# A nanobody against SRP19

The target was the SRP19 subunit of the signal recognition particle from a Thermoplasmata archaeon.

Target sequence: MPDHLYVYPTYLERGASRQDGRRIPATLALENASHEEIEAAARRLGFTATDEPNKQYPRTAFDSAGRVKIQKPPSMPKTRVLRALAEEIRRGRGRSGKP

Starting nanobody, numbered sequentially along the chain: QVQLVETGGGLVQPGGSLKLSCAASGSISNLNYVGWYRQAPGKQRELVATMIIALDSDSEDSVKGRFTISRDNAKNTVYLQMNSLKPEDTAVYYCNAALKGSPGIGYWGQGTQVTVSS

Backbone model:
Amino acid sequence: MPDHLYVYPTYLERGASRQDGRRIPATLALENASHEEIEAAARRLGFTATDEPNKQYPRTAFDSAGRVKIQKPPSMPKTRVLRALAEEIRRGRGRSGKP
Amino acid sequence: QVQLVETGGGLVQPGGSLKLSCAASGSISNLNYVGWYRQAPGKQRELVATMIIALDSDSEDSVKGRFTISRDNAKNTVYLQMNSLKPEDTAVYYCNAALKGSPGIGYWGQGTQVTVSS
Repeated sequence: MPDHLYVYPTYLERGASRQDGRRIPATLALENASHEEIEAAARRLGFTATDEPNKQYPRTAFDSAGRVKIQKPPSMPKTRVLRALAEEIRRGRGRSGKP
Repeated sequence: QVQLVETGGGLVQPGGSLKLSCAASGSISNLNYVGWYRQAPGKQRELVATMIIALDSDSEDSVKGRFTISRDNAKNTVYLQMNSLKPEDTAVYYCNAALKGSPGIGYWGQGTQVTVSS
């Protein structure tokens, strides 16, 4: 049976403390990560991902930032997926910065 | 359907090195994930290293920086380079993989024994 992981942009946000919901070290985190970037990165990494743009993280009262439902292999740790997403988003931002 | 075969285990002295191989029966480009796990007698199977195949330079520090996972796409093989081996690294090492787009389908190899002893 596959596992599901809901990924909110706050999980990856450098400006958020861990108490605010960040779930990766600040050194790996991103500024202004978006649900679209998360979905795209998940798909490039080979995951099945469903974008849910109307969902909100409970602790950010006015941030309608969405979330992405990711199906992951049961043997893969959730934290490994989160780190990979952050790395892949950063890599994608580097690519979009080239002509 | 993917078959995984681990090789490269054996007996090695403390401080030595081994390189394990996990050969896949098909292209590793069809895999989402490859993980190395180990199980010592009387212990639960534990994750040693992981690789998400789509990442170009995914090298994860595991076992205090002594192990490195890598791959060779042409040979459809994922490797575990094990350095500075210690007796507590003695275990059966298993390769585990999952297919892209089929997250409920996972595959395990039969394992390869690594023994670190004087």

All structures and binding outcomes here were computed, and none came from an assay.

## CDR3 and the CDR2 side of the interface

Round 1 changed proline 103 to phenylalanine in CDR3, where the proline rested against the target's Pro2, Gln71 and Lys72. Carrying this change, the nanobody was predicted to bind more weakly than its parent, the best design so far. Phe103 reached the target's Met1 and kept only Gln71, while the binder's Asn32 left the target's Phe47. The bulky ring may have shifted the binder.

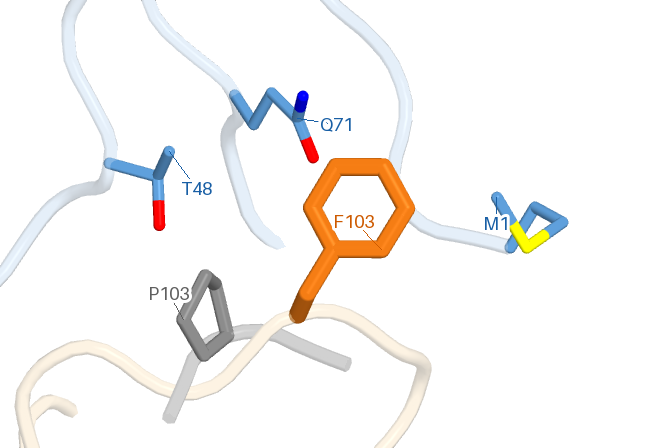
Proline 103 to phenylalanine near the target's Met1, Thr48 and Gln71, with the old binder overlaid on the new pose (old side chain gray, new orange, target blue). Each close-up shows one of several predicted models, with close polar atoms joined by dashes; the description keeps to bonds found in a majority of the models.

Round 2 changed serine 57 to threonine, at a CDR2 position that only grazed the target's Glu87. According to the prediction, this made the binder better at holding the target, and it became the parent. Thr57 still just grazed Glu87, so the contacts did not explain the gain.

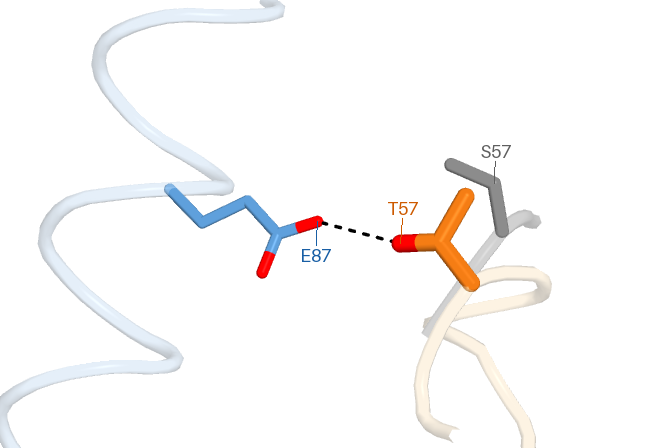
Serine 57 to threonine beside the target's Glu87.

Round 3 changed threonine 50 to glutamine in CDR2. The threonine lightly touched the target's Met76 and Arg80. The variant was predicted to underperform the parent by a wide margin. Gln50 did lie against Arg80, but its longer side chain may have crowded a spot suited to a short one.

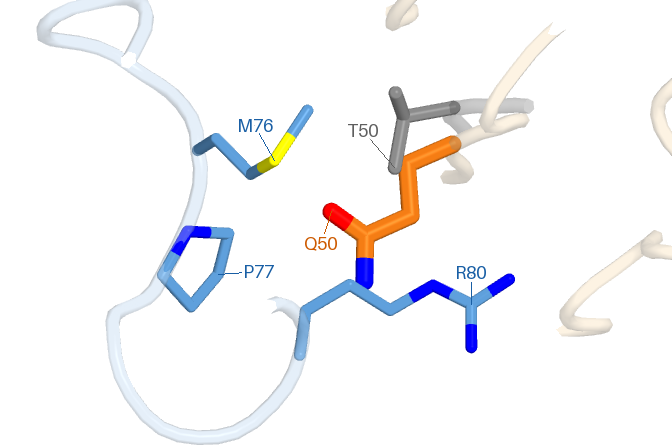
Threonine 50 to glutamine near the target's Met76, Pro77 and Arg80.

## CDR1 and the target's loops

Round 4 changed tyrosine 33 to arginine and aspartate 58 to asparagine. In CDR1, Tyr33 lay on the target's Pro73 and Met76, while Asp58 in CDR2 formed a salt bridge with the target's Arg80. When the pair was modeled, the complex was greatly destabilized. No reliable binding arrangement emerged. Placing a charge on a nonpolar patch or removing the salt bridge could each have been responsible.

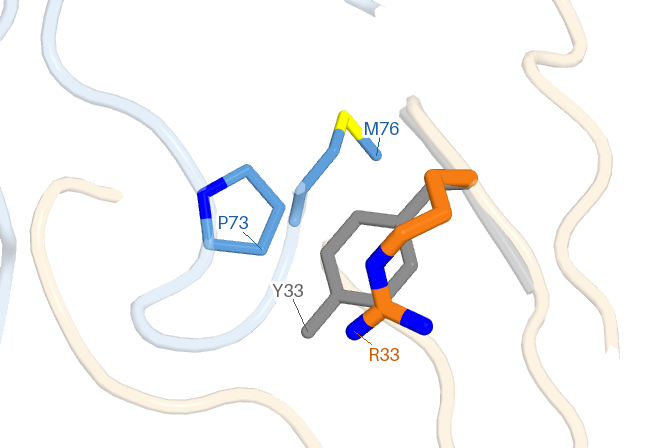
Tyrosine 33 to arginine, overlaid on the earlier pose beside the target's Pro73 and Met76.

Round 5 changed asparagine 32 to tyrosine and threonine 57 to tyrosine. Asn32 hydrogen-bonded to the backbone of the target's Leu45 and touched Gly46 and Phe47, while Thr57 skimmed the target's Glu87. Predicted binding was lower. Tyr32 added the target's Pro73 but lost the hydrogen bond, and Tyr57 remained peripheral. Although contacts formed elsewhere, the binder's Lys100 and Gly101 came away from the target's Gly46, perhaps displaced by the ring at 32.

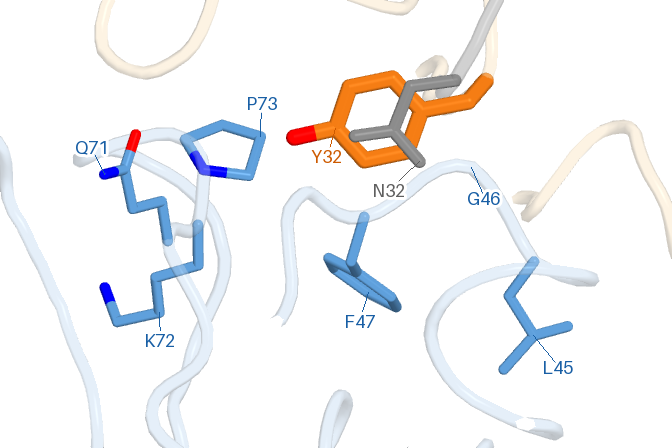
Asparagine 32 to tyrosine among the target's Leu45, Gly46, Phe47 and Pro73.

Round 6 changed tyrosine 33 to tryptophan, again at the ring covering the target's Pro73 and Met76. With tryptophan there, the nanobody was predicted to be a weaker binder than the parent. Trp33 touched the same residues, so the contacts offered no explanation, though the larger ring may have fitted less well.

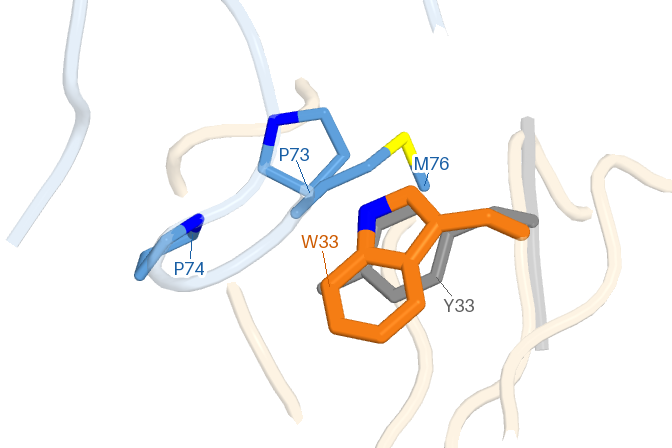
Tyrosine 33 to tryptophan near the target's Pro73, Pro74 and Met76.

## The helix face and the loops around Pro73

Round 7 changed alanine 54 to glycine and glycine 104 to asparagine. In CDR2, Ala54 sat against the target's helical Leu45, and in CDR3, Gly104 brushed the target's Met1, Pro2 and Pro74. The prediction made this binder worse at holding the target. Asn104 settled onto Pro2, but Gly54 hardly reached Leu45, and the backbone of the binder's Gly101 lost a hydrogen bond to the target's Thr48. Either the missing methyl group or a less flexible CDR3 might have been the cost.

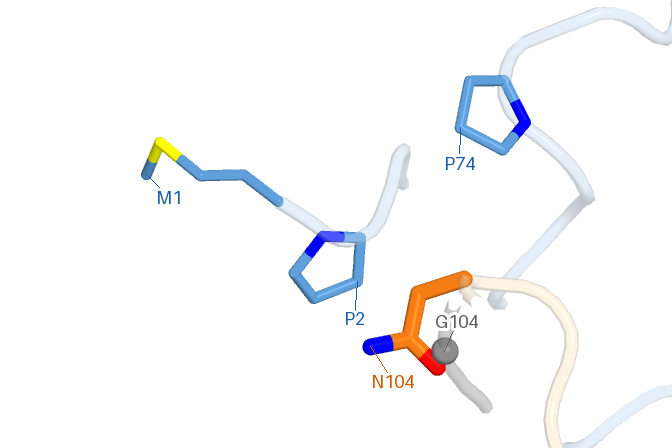
Glycine 104 to asparagine near the target's Met1, Pro2 and Pro74.

Round 8 changed alanine 54 to valine and proline 103 to lysine. The old residues touched the target's Leu45 and Gln71, respectively. This combination was predicted to roughly match the parent, which was kept. Val54 preserved the nonpolar contact with Leu45, while Lys103 only skimmed the target. Both seemed tolerated, unless their effects canceled.

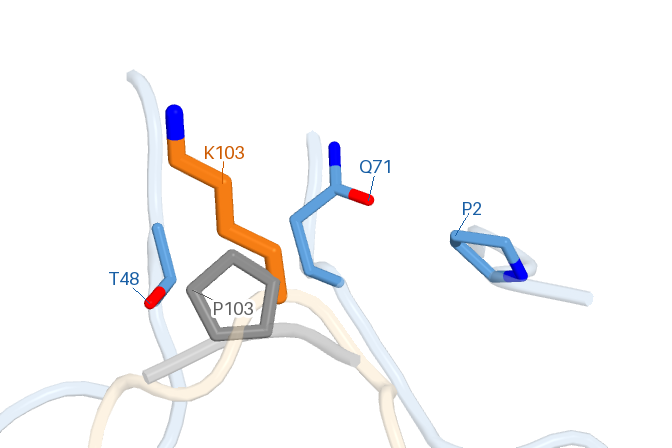
Proline 103 to lysine near the target's Pro2, Thr48 and Gln71.

Round 9 changed asparagine 32 to leucine and glycine 106 to glutamate. Asn32 had its hydrogen bond to the target's Leu45 and lay against Gly46 and Phe47, whereas Gly106 in CDR3 had no consistent partner. In the model the complex was stabilized, and both changes were carried forward. Leu32 gave up the hydrogen bond but spanned the target's Gly46, Phe47 and Pro73, a surface that suits a nonpolar side chain. Glu106 lay along the target's Pro73 to Ser75 and hydrogen-bonded to both the backbone and side chain of Ser75. Either change, or both, could have supplied the gain.

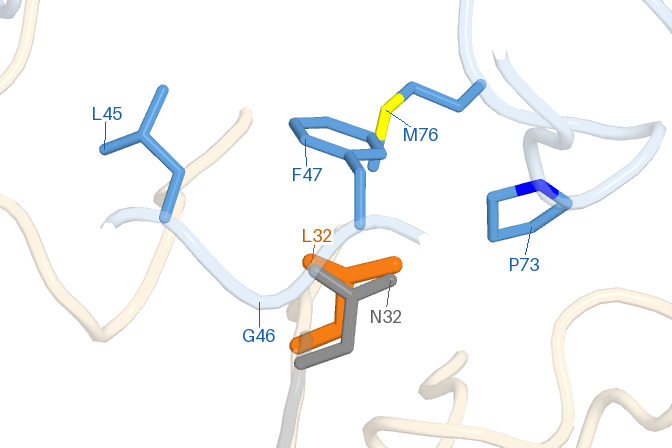
Asparagine 32 to leucine among the target's Leu45, Gly46, Phe47, Pro73 and Met76.

## Around the target's Arg80 and Phe47

Round 10 changed serine 59 to glutamate in CDR2, where the serine made glancing contact with the target's Arg80. Predicted binding was steady, and the parent stayed. Glu59 found no lasting partner. The binder's framework Glu60 paired with Arg80 instead, so the added charge probably had little to do.

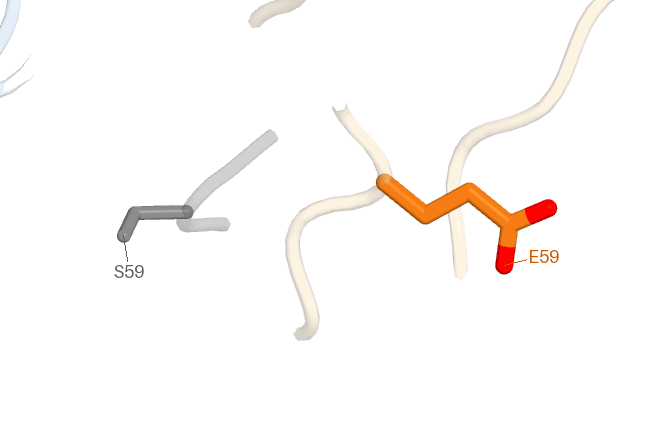
Serine 59 to glutamate, with the old binder overlaid on the new pose and no target residue close enough to draw.

Round 11 changed leucine 32 to isoleucine, at the side chain spanning the target's Gly46, Phe47 and Pro73. Carrying isoleucine, the nanobody was expected to bind much like the parent, which was retained. Ile32 kept Gly46 and Phe47, and the binder's Pro103 picked up Pro73. Either branched nonpolar shape appeared to serve.

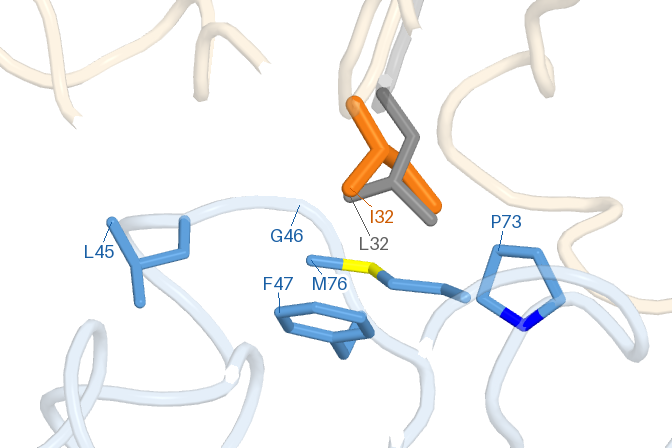
Leucine 32 to isoleucine near the target's Gly46, Phe47, Pro73 and Met76.

Round 12 changed aspartate 58 to isoleucine. In this parent, Asp58 only brushed the target's Arg80. According to the prediction, the binder held the target no better or worse, and the change was dropped. Ile58 made no steady contact, while the binder's Glu60 formed a salt bridge with Arg80. The acid at 58 therefore looked dispensable here, which cast suspicion on Arg33 in round 4.

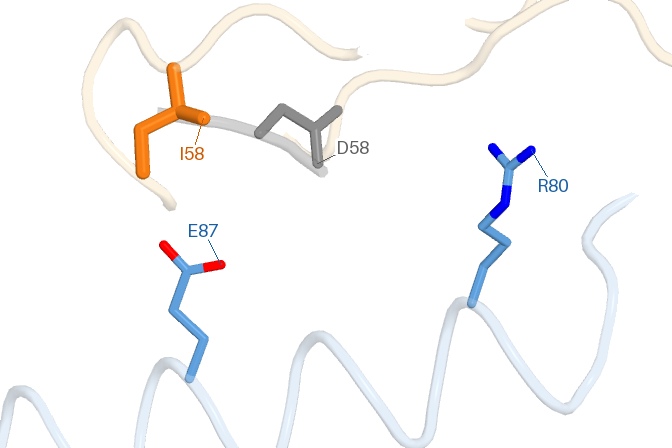
Aspartate 58 to isoleucine near the target's Arg80 and Glu87.

Round 13 changed serine 59 to tyrosine and proline 103 to glutamine. Ser59 grazed the target's Arg80, and Pro103 lay on its Pro2, Gln71 and Lys72. The pair was predicted to perform about level with the parent and was not kept. Tyr59 hydrogen-bonded to Arg80 through its own backbone, which needs no particular side chain. Gln103 touched the target's Thr48 and Gln71, apparently an even trade.

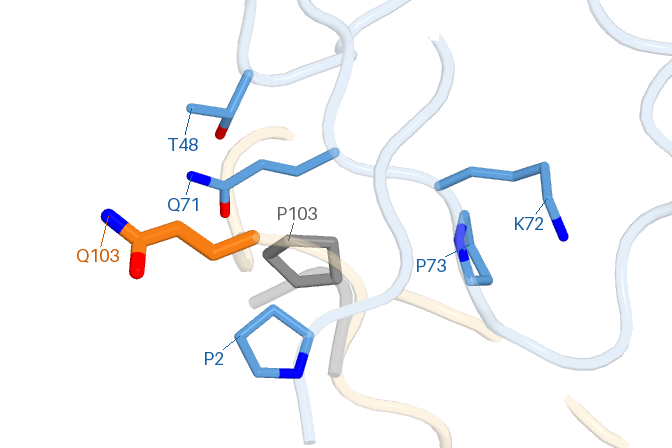
Proline 103 to glutamine near the target's Pro2, Thr48, Gln71 and Lys72.

Round 14 changed serine 59 to asparagine, again at the fringe of the target's Arg80. When this was modeled, the complex was essentially unaffected, leaving the parent in place. Asn59 had no stable contact, further suggesting that this side chain mattered little.

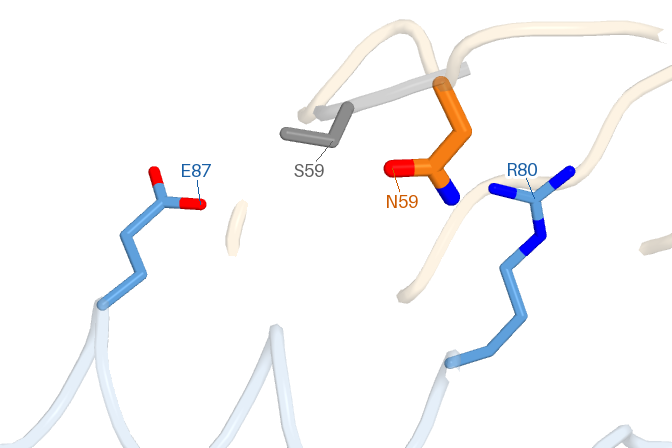
Serine 59 to asparagine near the target's Arg80 and Glu87.

## The Ser75 loop, the helices and Gly46

Round 15 changed tyrosine 33 to lysine and glutamate 106 to leucine. Tyr33 rested on the target's Met76, and Glu106 lined its Pro73 to Ser75, hydrogen-bonding to the serine. Predicted binding was far lower, and the model could not place the binder with confidence. Leucine's side chain cannot make those hydrogen bonds, and lysine replaced an aromatic ring with a charge. The result echoed round 4, but neither change was isolated.

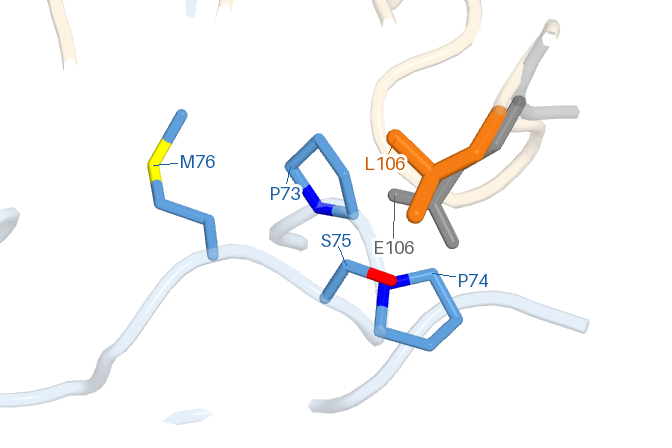
Glutamate 106 to leucine, overlaid on the earlier pose beside the target's Pro73, Pro74, Ser75 and Met76.

Round 16 changed leucine 55 to valine and glycine 101 to tyrosine. In CDR2, Leu55 lay across the target's helical Leu45, Ala84, Glu87 and Arg91, while Gly101 in CDR3 only skimmed the target's Gly46 and Thr48. With both changes, the nanobody was predicted to bind about as well as the parent, which stayed. The shorter Val55 lost most of its reach. Tyr101 lay against the target's Gly46 and Phe47, hydrogen-bonded to the backbone of Arg43, and made a backbone-to-backbone hydrogen bond with Gly46. A loss and a gain may have offset each other.

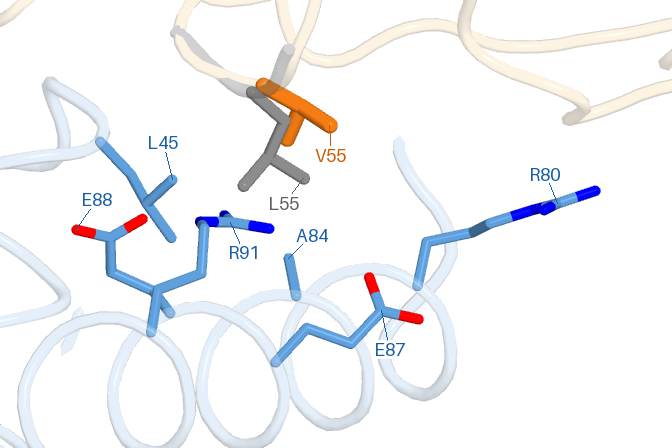
Leucine 55 to valine near the target's Leu45, Ala84, Glu87 and Arg91.

Round 17 changed only glycine 101 to tyrosine, replacing that light touch on the target's Gly46 and Thr48. According to the prediction, the binder held the target better, and the change was kept. Tyr101 made the same contacts as in round 16, its ring probably covering surface that glycine left bare while its hydroxyl reached the target's backbone. The comparison also implied that Val55 had erased this benefit.

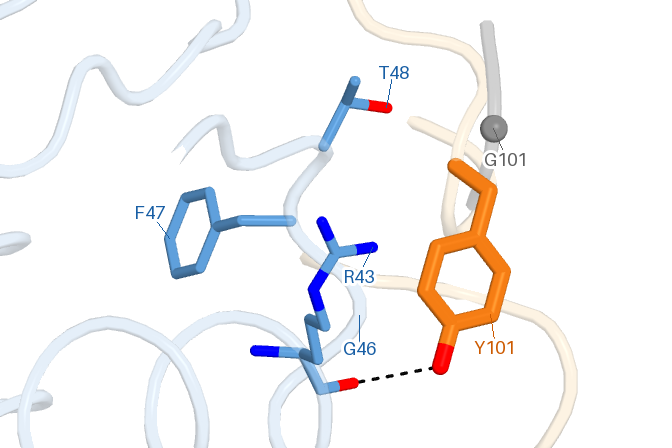
Glycine 101 to tyrosine near the target's Arg43, Gly46, Phe47 and Thr48.

## What this target wants

The best design came from round 17 and carried Leu32, Thr57, Tyr101 and Glu106. It was predicted to bind far better than the starting nanobody, with a confidently modeled interface.

Final sequence: QVQLVETGGGLVQPGGSLKLSCAASGSISNLLYVGWYRQAPGKQRELVATMIIALDTDSEDSVKGRFTISRDNAKNTVYLQMNSLKPEDTAVYYCNAALKYSPGIEYWGQGTQVTVSS

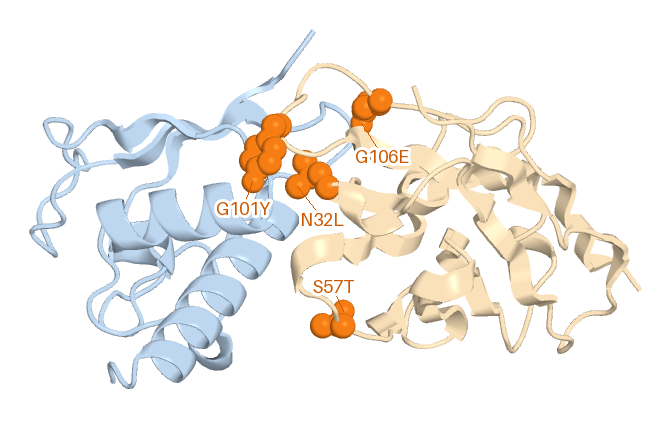
The whole final complex, with the target pale blue, the binder pale orange and the side chains that differ from the start as orange spheres.

The predictions favored covering the target's Gly46 and Phe47 with leucine or isoleucine at binder position 32 and tyrosine at 101. On the target's Pro73 to Met76 loop, they favored Tyr33 against Met76 and Glu106 hydrogen-bonded to Ser75, although Glu106 was never tested alone. Along the helices, the binder did best with a small nonpolar residue at 54, the full reach of Leu55, and the short Thr50 beside the target's Arg80. Thr57 was favored for no evident reason.

The binder's framework also contributed in the model, with Tyr37 at the target's Ser75, Leu47 at Pro77 and Glu60 at Arg80, though none was varied. Binder positions 58 and 59 appeared permissive, and 103 seemed to accept lysine or glutamine in paired changes.

The predictions argued against extra bulk in the form of Gln50, Trp33 or Phe103, and against shortening Leu55. Both designs with a positive charge at binder position 33 fared very poorly, so that is also worth avoiding, though each carried a second change.